# Side-chain changes in a minibinder against a Pirellulaceae glyoxalase-family protein

The target is a glyoxalase/bleomycin resistance protein/dioxygenase from Pirellulaceae, possibly a single domain of it.

Target sequence: MDLKNTGYDVAYDHIGIPTIHPSEGEVYQADISAHVYRVGTDGLRIEKIRFDTDAPFPQDVKTRPHIAFKVDDLAEAIFGKQIVMPPTEFKPGIQFAFVDIEGTLIEFFKIG

Starting design, 64 residues: PKEKELILTLDSGEEQIIELRKIEDGIASKVRGQDPELAKTKSDGKKFIEFLRELIDTIEEMLQ

A model of the two together, with the target as the first chain:
């Protein structure tokens, strides 16, 4: 089971691990210019992410592991944090932001 | 490491436990403990951030 089904699931979405190595079964996601491979089949969602070299993300996002949380209020989630990537809409109706909290890269995203 | 258990103790005293096991080309995980406030109350807490960092580091090590 991933965290979405355990009472943490309202916020936790996935851990993303950047890689330069192709995985068998990875799926290209054009919206983020990256190949994504889900590691394992239950429990925490963990993804290996192989970004295109010219993917439109800051280098920190393309090279550092991150944890992603779904939030209801993106501005509130990022307030006072060190901004790595400001709110950006890569998919219709979904905004993403990345912050650095005490050396940990955190993604927040909001649907709607 | 082939197995790891990470424990987050909430301000209420309740524990959230994440079990990780390295498997062939992947990681199996299990989450125990039910507190919907973890993400809401811990997004900027120092103990929560340290827990997340340890979780990420463990996963990277297992995937090497």
């Amino acid at each position: 089971m991933d965290l979405k089904n355990t009472g943490y699931d309202v916020a936790y979405d996935h851990i993303g691990i950047p890689t330069i190595h192709p995985s068998e079964g990875e799926v290209y996601q054009a919206d983020i210019s990256a190949h994504v491979y889900r590691v394992g089949t239950d429990g925490l969602r963990i993804e290996k992410i192989r970004f295109d070299t010219d993917a439109p993300f800051p280098q920190d996002v393309k090279t550092r592991p991150h944890i992603a949380f779904k939030v209801d209020d993106l501005a509130e989630a990022i307030f006072g944090k060190q901004i790595v990537m400001p709110p950006t809409e890569f998919k219709p109706g979904i905004q993403f932001a990345f912050v650095d909290i005490e050396g940990t890269l955190i993604e927040f995203f909001k649907i709607g | 490491p082939k197995e790891k258990e990470l424990i987050l103790t909430l301000d209420s005293g309740e524990e959230q436990i994440i079990e990780l096991r390295k498997i062939e080309d992947g990681i199996a995980s299990k989450v125990r403990g039910q507190d919907p406030e973890l993400a809401k109350t811990k997004s900027d807490g120092k103990k929560f951030i340290e827990f997340l960092r340890e979780l990420i580091d463990t996963i990277e090590e297992m995937l090497q």

The binder lays a helix across a largely hydrophobic set of target strands. Its F48, L52, L55, I56 and I59 together cover target I15, I17, L44, I46, P65, I67 and F69. Alongside, the binder's third strand meets the loop carrying target L44, whose backbone forms a hydrogen bond with binder S29.

All structures and binding outcomes here come from computer prediction, with nothing measured experimentally. Below, residues belong to the binder unless marked as the target's.

(1) I59M changes a helix residue that nestles among target I15, I17 and I46. The mutant is expected to be a far weaker binder than the start. It has no reliable modelled placement, so the reason is a guess: long, flexible methionine may fit this patch less well than compact, branched isoleucine.

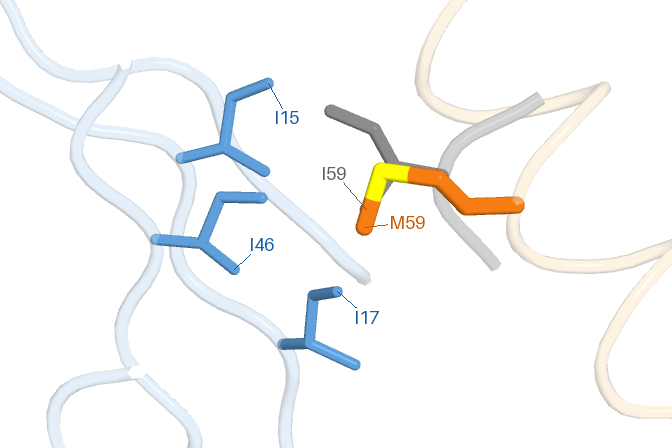
I59M beside target I15, I17 and I46, with the old side chain gray, the new one orange and target residues blue. In every panel, a dashed line is a polar contact in that particular model; some don't hold up in repeat predictions, and the text doesn't count them.

(2) D25Y alters a loop aspartate that only grazes target Y37 and V39. Weaker binding is predicted, and the bound arrangement becomes uncertain. The original, marginal contacts do not explain the loss.

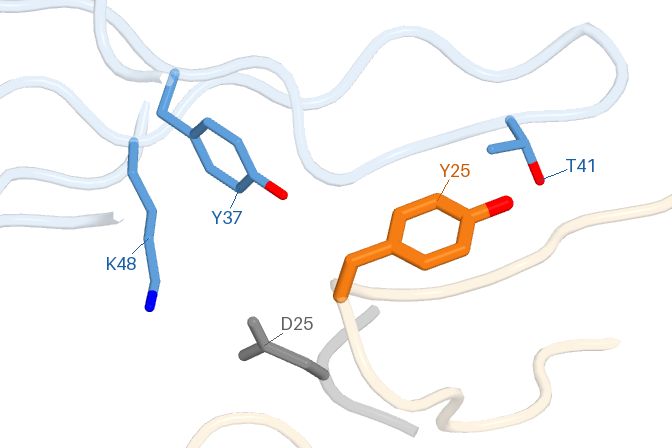
D25Y with target Y37, T41 and K48.

(3) I27F+S29Y changes the third strand, where I27 touches target V39 and I46, and S29 bonds to target L44. A much weaker binder is expected, with no dependable pose. Two aromatic rings may crowd this edge of the interface, though neither can be blamed alone.

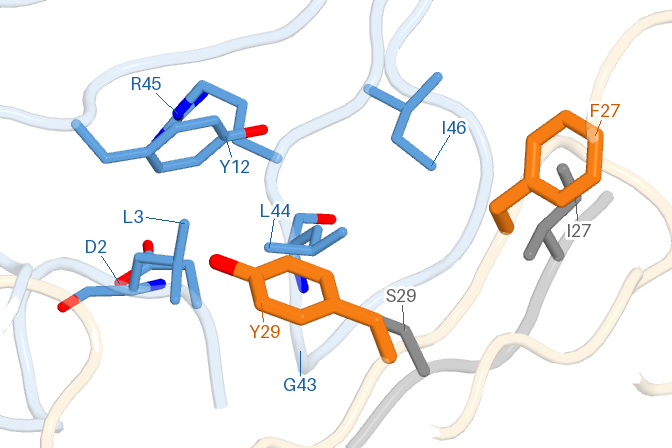
I27F+S29Y laid onto the earlier pose, near target residues including Y12, L44 and I46.

(4) D44E lengthens an acidic helix residue in faint contact with target K81. This mutant is expected to bind more weakly, and its position on the target is unclear. The charge is unchanged, and the contacts offer no explanation.

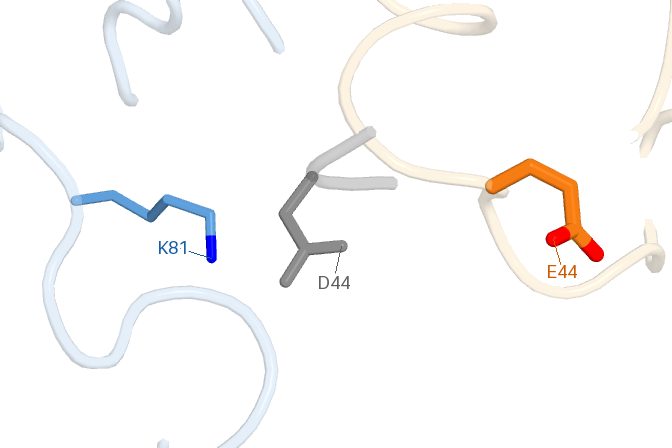
D44E laid onto the earlier pose, with target K81.

(5) L55D replaces a helix leucine resting on target I15 and L44. Predicted binding falls sharply, and no convincing pose emerges. A likely cause is the cost of stripping water from a carboxylate to bury it against hydrocarbon side chains.

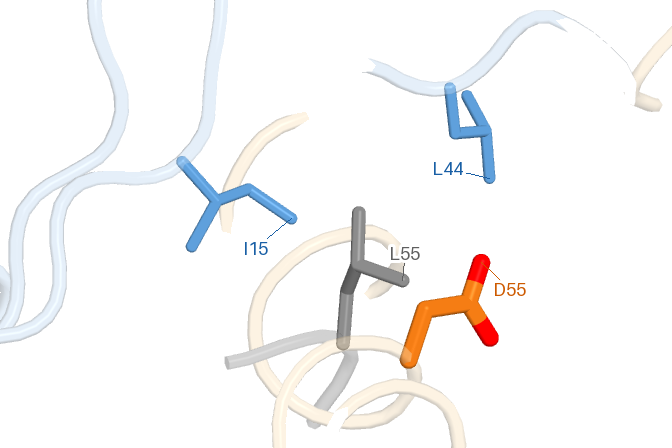
L55D beside target I15 and L44.

(6) G26Y adds a ring at a loop glycine that brushes target V39. The expectation is a far weaker binder, so the start remains the best design so far. The mutant cannot be placed with confidence. Glycine allows backbone angles that other residues resist, and this turn may need them.

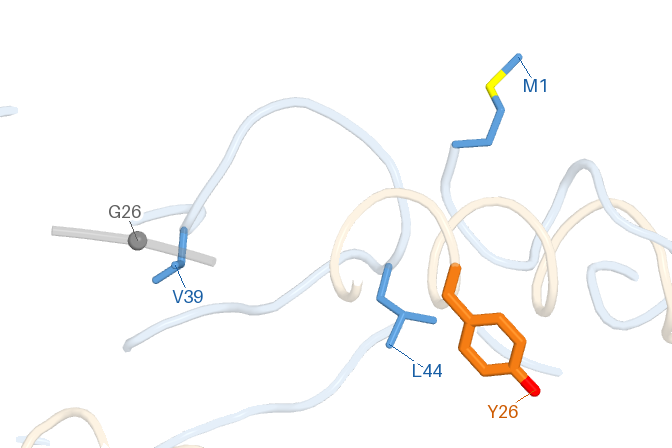
G26Y laid onto the earlier pose, with target M1, V39 and L44.

(7) L38Y changes a loop residue with no lasting target contact. Predicted binding is about the same, and the change is not kept. The tyrosine skims target K4 and N5 as the binder shifts. Q16 gains a hydrogen bond to the backbone of target D2, while V31 and F48 reach target M1 and T6, respectively. Extra contacts evidently need not improve a design.

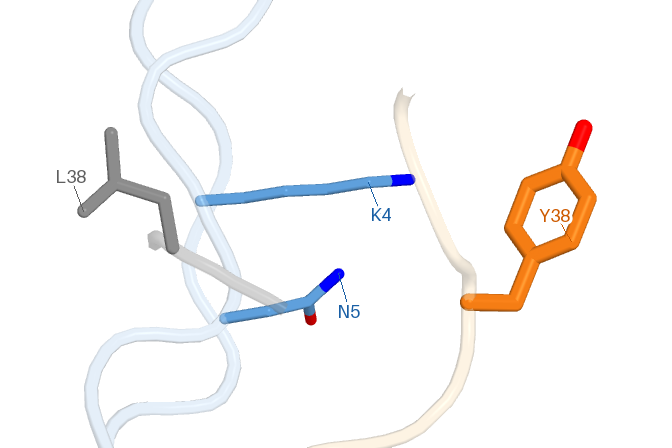
L38Y near target K4 and N5, with the old binder laid onto the new pose.

(8) Q34F replaces a loop glutamine that also lacks a steady partner. The mutant is expected to be a far stronger binder and becomes the best design so far. F34 lies against target Y12 and L44, and the pose shifts. P36 now meets target V10 and F69, E37 forms a salt bridge with target K4, and F48 leaves target F69. The ring probably anchors the loop on a hydrophobic surface, drawing its neighbors into the interface.

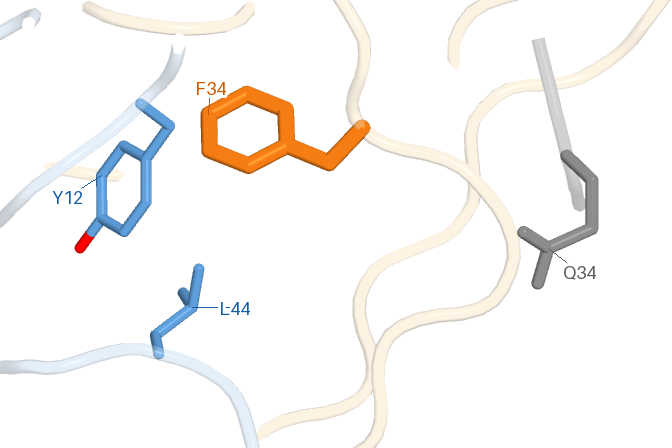
Q34F near target Y12 and L44, with the old binder laid onto the new pose.

(9) S29T+E37S changes two polar contacts. S29 bonds to the backbones of target D42 and L44, while E37 pairs with target K4, bonds to the backbone of target V10 and sits near the like-charged target D9. Expected binding holds roughly level, and neither change is kept. T29 retains only the bond to target L44, S37 just grazes target K4, and E60 leaves target I17. Relief of repulsion may offset the lost bonds.

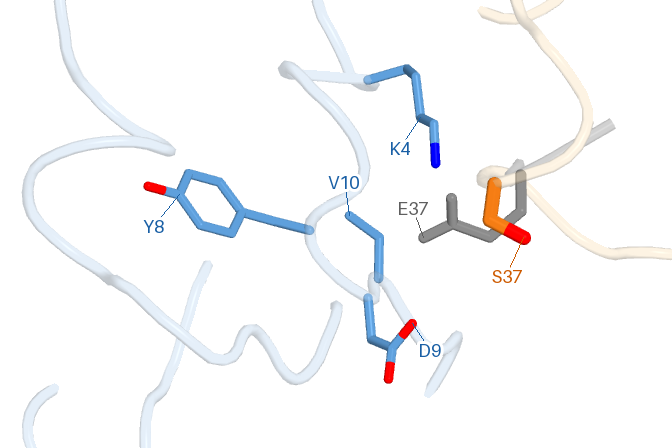
E37S with target K4, Y8, D9 and V10.

(10) L55V+I59V shortens two helix residues, the first touching target I15 and L44, the second target I15, I17 and I46. The pair is expected to give a weaker binder and is dropped. V59 keeps its partners, but V55 scarcely reaches its own. F34 loses target Y12 and L44, and F48 replaces P36 on target F69. Smaller side chains may underfill the core and unsettle the loop, though their separate effects are unknown.

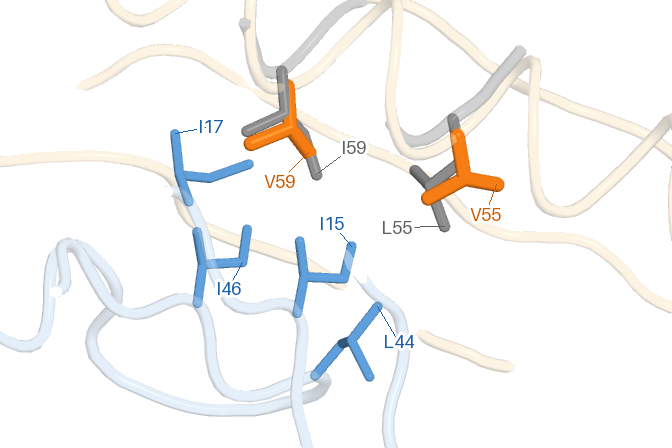
L55V+I59V with target I15, I17, L44 and I46.

(11) I27V+E37N trims a strand residue lying on target I46 and neutralizes the glutamate near target K4, D9 and V10. A much stronger binder is expected, and both changes carry forward. V27 still touches target I46, and I56 gains target I15. N37 gives up the salt bridge but rests against target D9 and keeps the backbone bond to target V10. Holding that bond without repulsion could help, although this pair alone cannot assign credit.

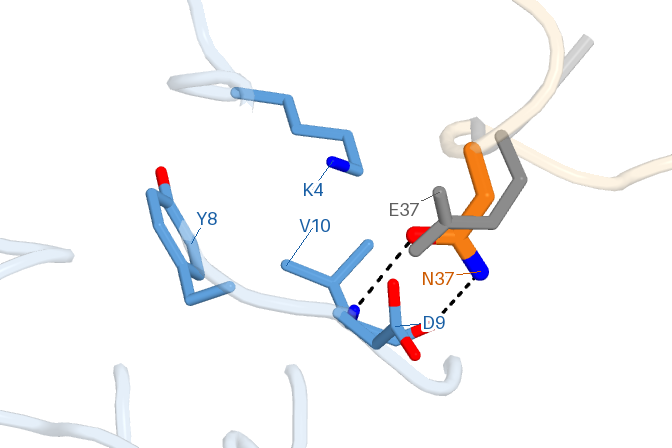
E37N with target K4, Y8, D9 and V10.

(12) F34G removes the ring that contacts target Y12 and L44. Binding is predicted to be far weaker, so F34 stays. Glycine makes no stable contact, the pose shifts, and P36 loses target L3, V10 and F69 while F48 returns to target F69. This supports the idea that the ring holds the surrounding loop in place.

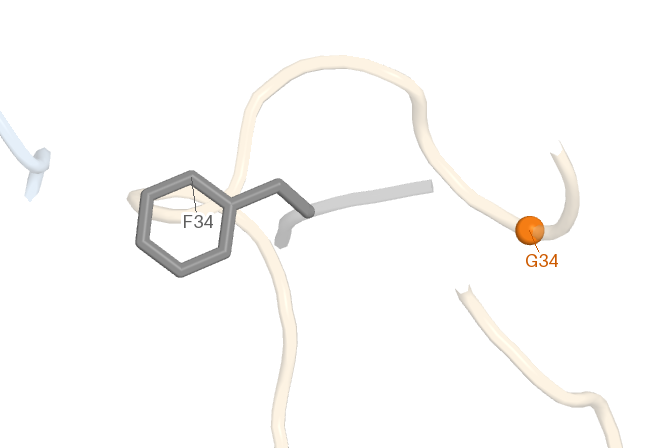
F34G, with the old binder laid onto the new pose.

(13) L52I moves the branch point of a helix side chain seated on target I67 and F69. The mutant is expected to be a stronger binder and is now the best design so far. I52 keeps both partners, while F34 trades target L44 for target I67. The new shape may let helix and loop fit more closely around that isoleucine.

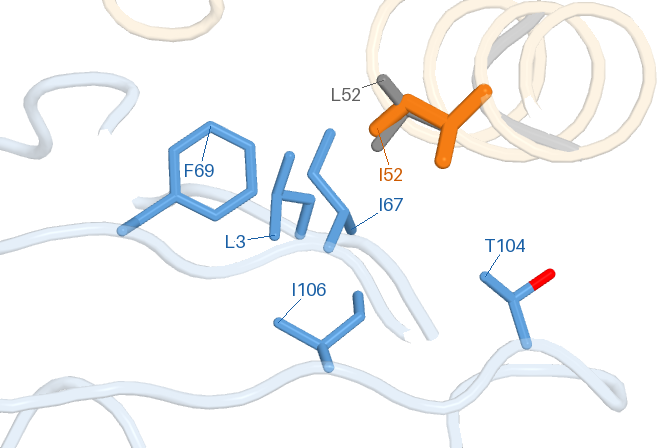
L52I with target L3, I67, F69, T104 and I106.

(14) K42E reverses the charge of a helix residue lightly touching target M1 and D2. Little change in binding is expected, and K42 is retained. E42 only brushes target D2, so water probably screens either charge at this peripheral site.

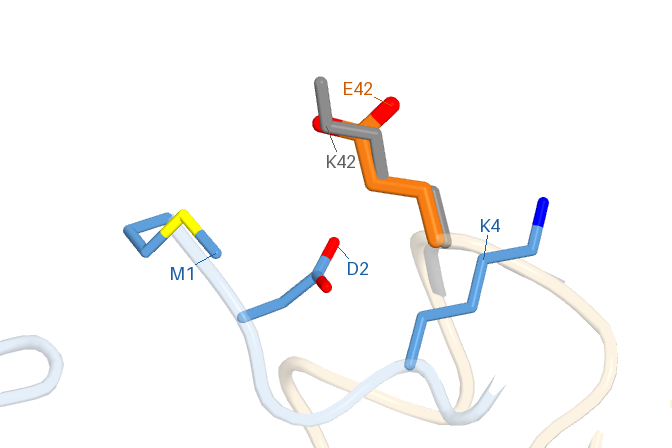
K42E near target M1, D2 and K4.

(15) G26P+N37H changes the glycine that skims target V39 and G40, and the asparagine that contacts target K4, D9 and V10. The prediction is a far weaker binder, and both are discarded. P26 grazes target V39, while H37 leans on target V10 and keeps the backbone bond. Elsewhere, S29 loses its bond to target L44, and L63 leaves target V39. Proline may distort the turn into the third strand, but histidine could also contribute.

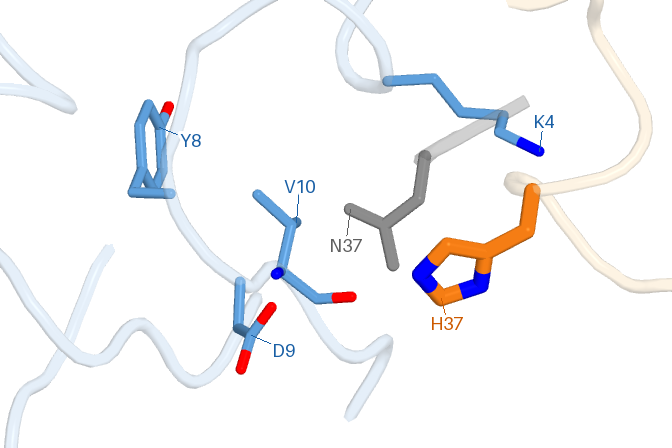
N37H with target K4, Y8, D9 and V10.

(16) V27I restores isoleucine where valine touches target I46. The two designs are expected to bind about equally, and V27 stays. Isoleucine makes the same contact, suggesting that I27V contributed little in mutant 11.

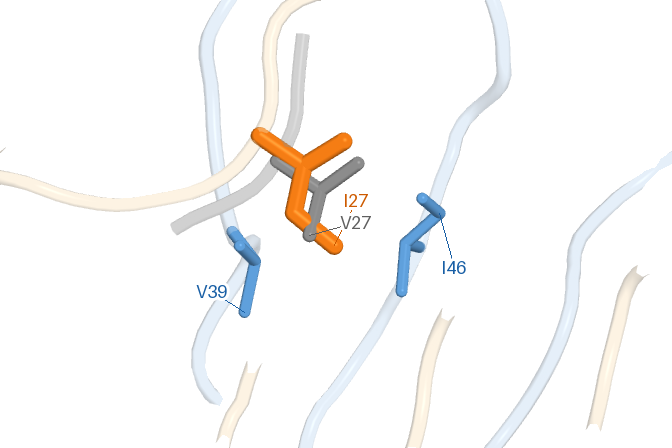
V27I beside target V39 and I46.

(17) I49L reshapes a helix residue lying against target L3 and I101. Predicted binding is essentially unchanged, so I49 remains. Leucine keeps target I101 and exchanges target L3 for target D2. This edge site seems to accept either shape.

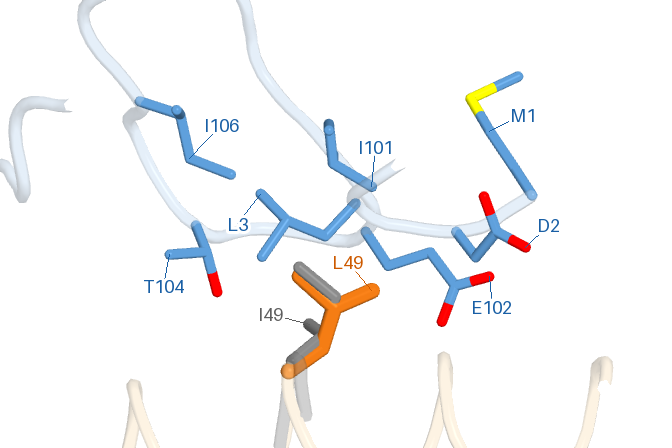
I49L among target residues including D2, L3 and I101.

(18) N37E returns glutamate to the position touching target K4 and D9 and bonded to target V10. This mutant is expected to be a weaker binder and is not kept. E37 preserves the backbone bond but puts negative charge against target D9, with no salt bridge to target K4. Together with mutant 16, this points to E37N as the useful change in mutant 11, probably through reduced repulsion.

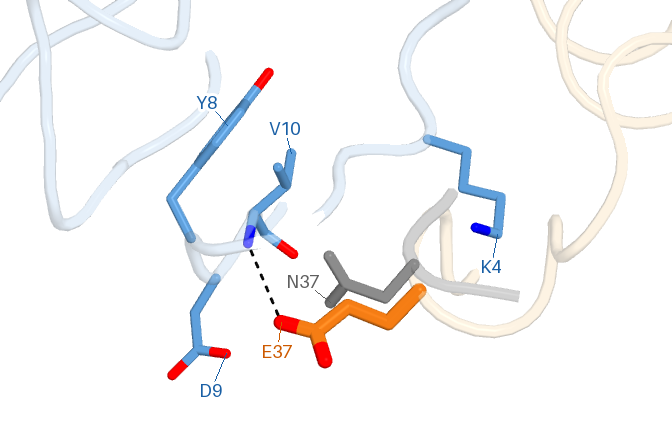
N37E with target K4, Y8, D9 and V10.

The best design overall is mutant 13, carrying I27V+Q34F+E37N+L52I. It has a confidently modelled interface and is expected to be a far stronger binder than the start.

Final sequence: PKEKELILTLDSGEEQIIELRKIEDGVASKVRGFDPNLAKTKSDGKKFIEFIRELIDTIEEMLQ

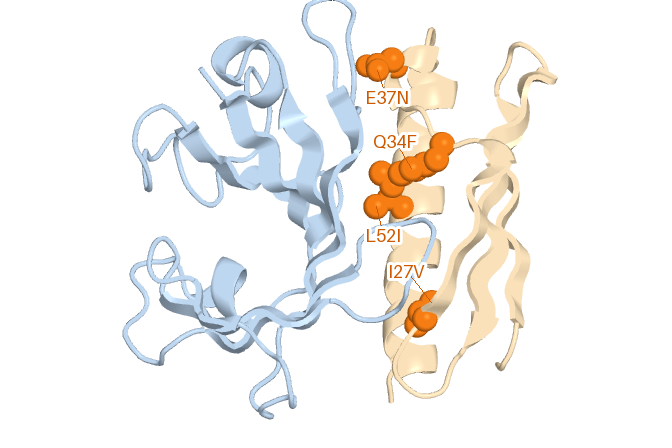
The final complex, with the target pale blue, the binder pale orange and side chains that differ from the start as orange spheres.

For this target, the predictions favor a well-fitted hydrophobic helix face: isoleucine at 52 on target I67 and F69, leucine at 55 on target I15 and L44, and isoleucine at 59 among target I15, I17 and I46. In the adjoining loop they favor phenylalanine at 34, against target Y12 and I67, and neutral asparagine at 37, which bonds to the backbone of target V10 without repelling target D9. Positions 27 and 49 tolerate similar aliphatic residues, and 42 accepts either charge.

The predictions also favor keeping D25, G26, D44 and a small hydrogen-bonding residue at 29. They argue against charge at 55, methionine at 59, an acid at 37 and loss of the ring at 34, as well as shrinking 55 and 59 together or placing aromatic rings at both 27 and 29.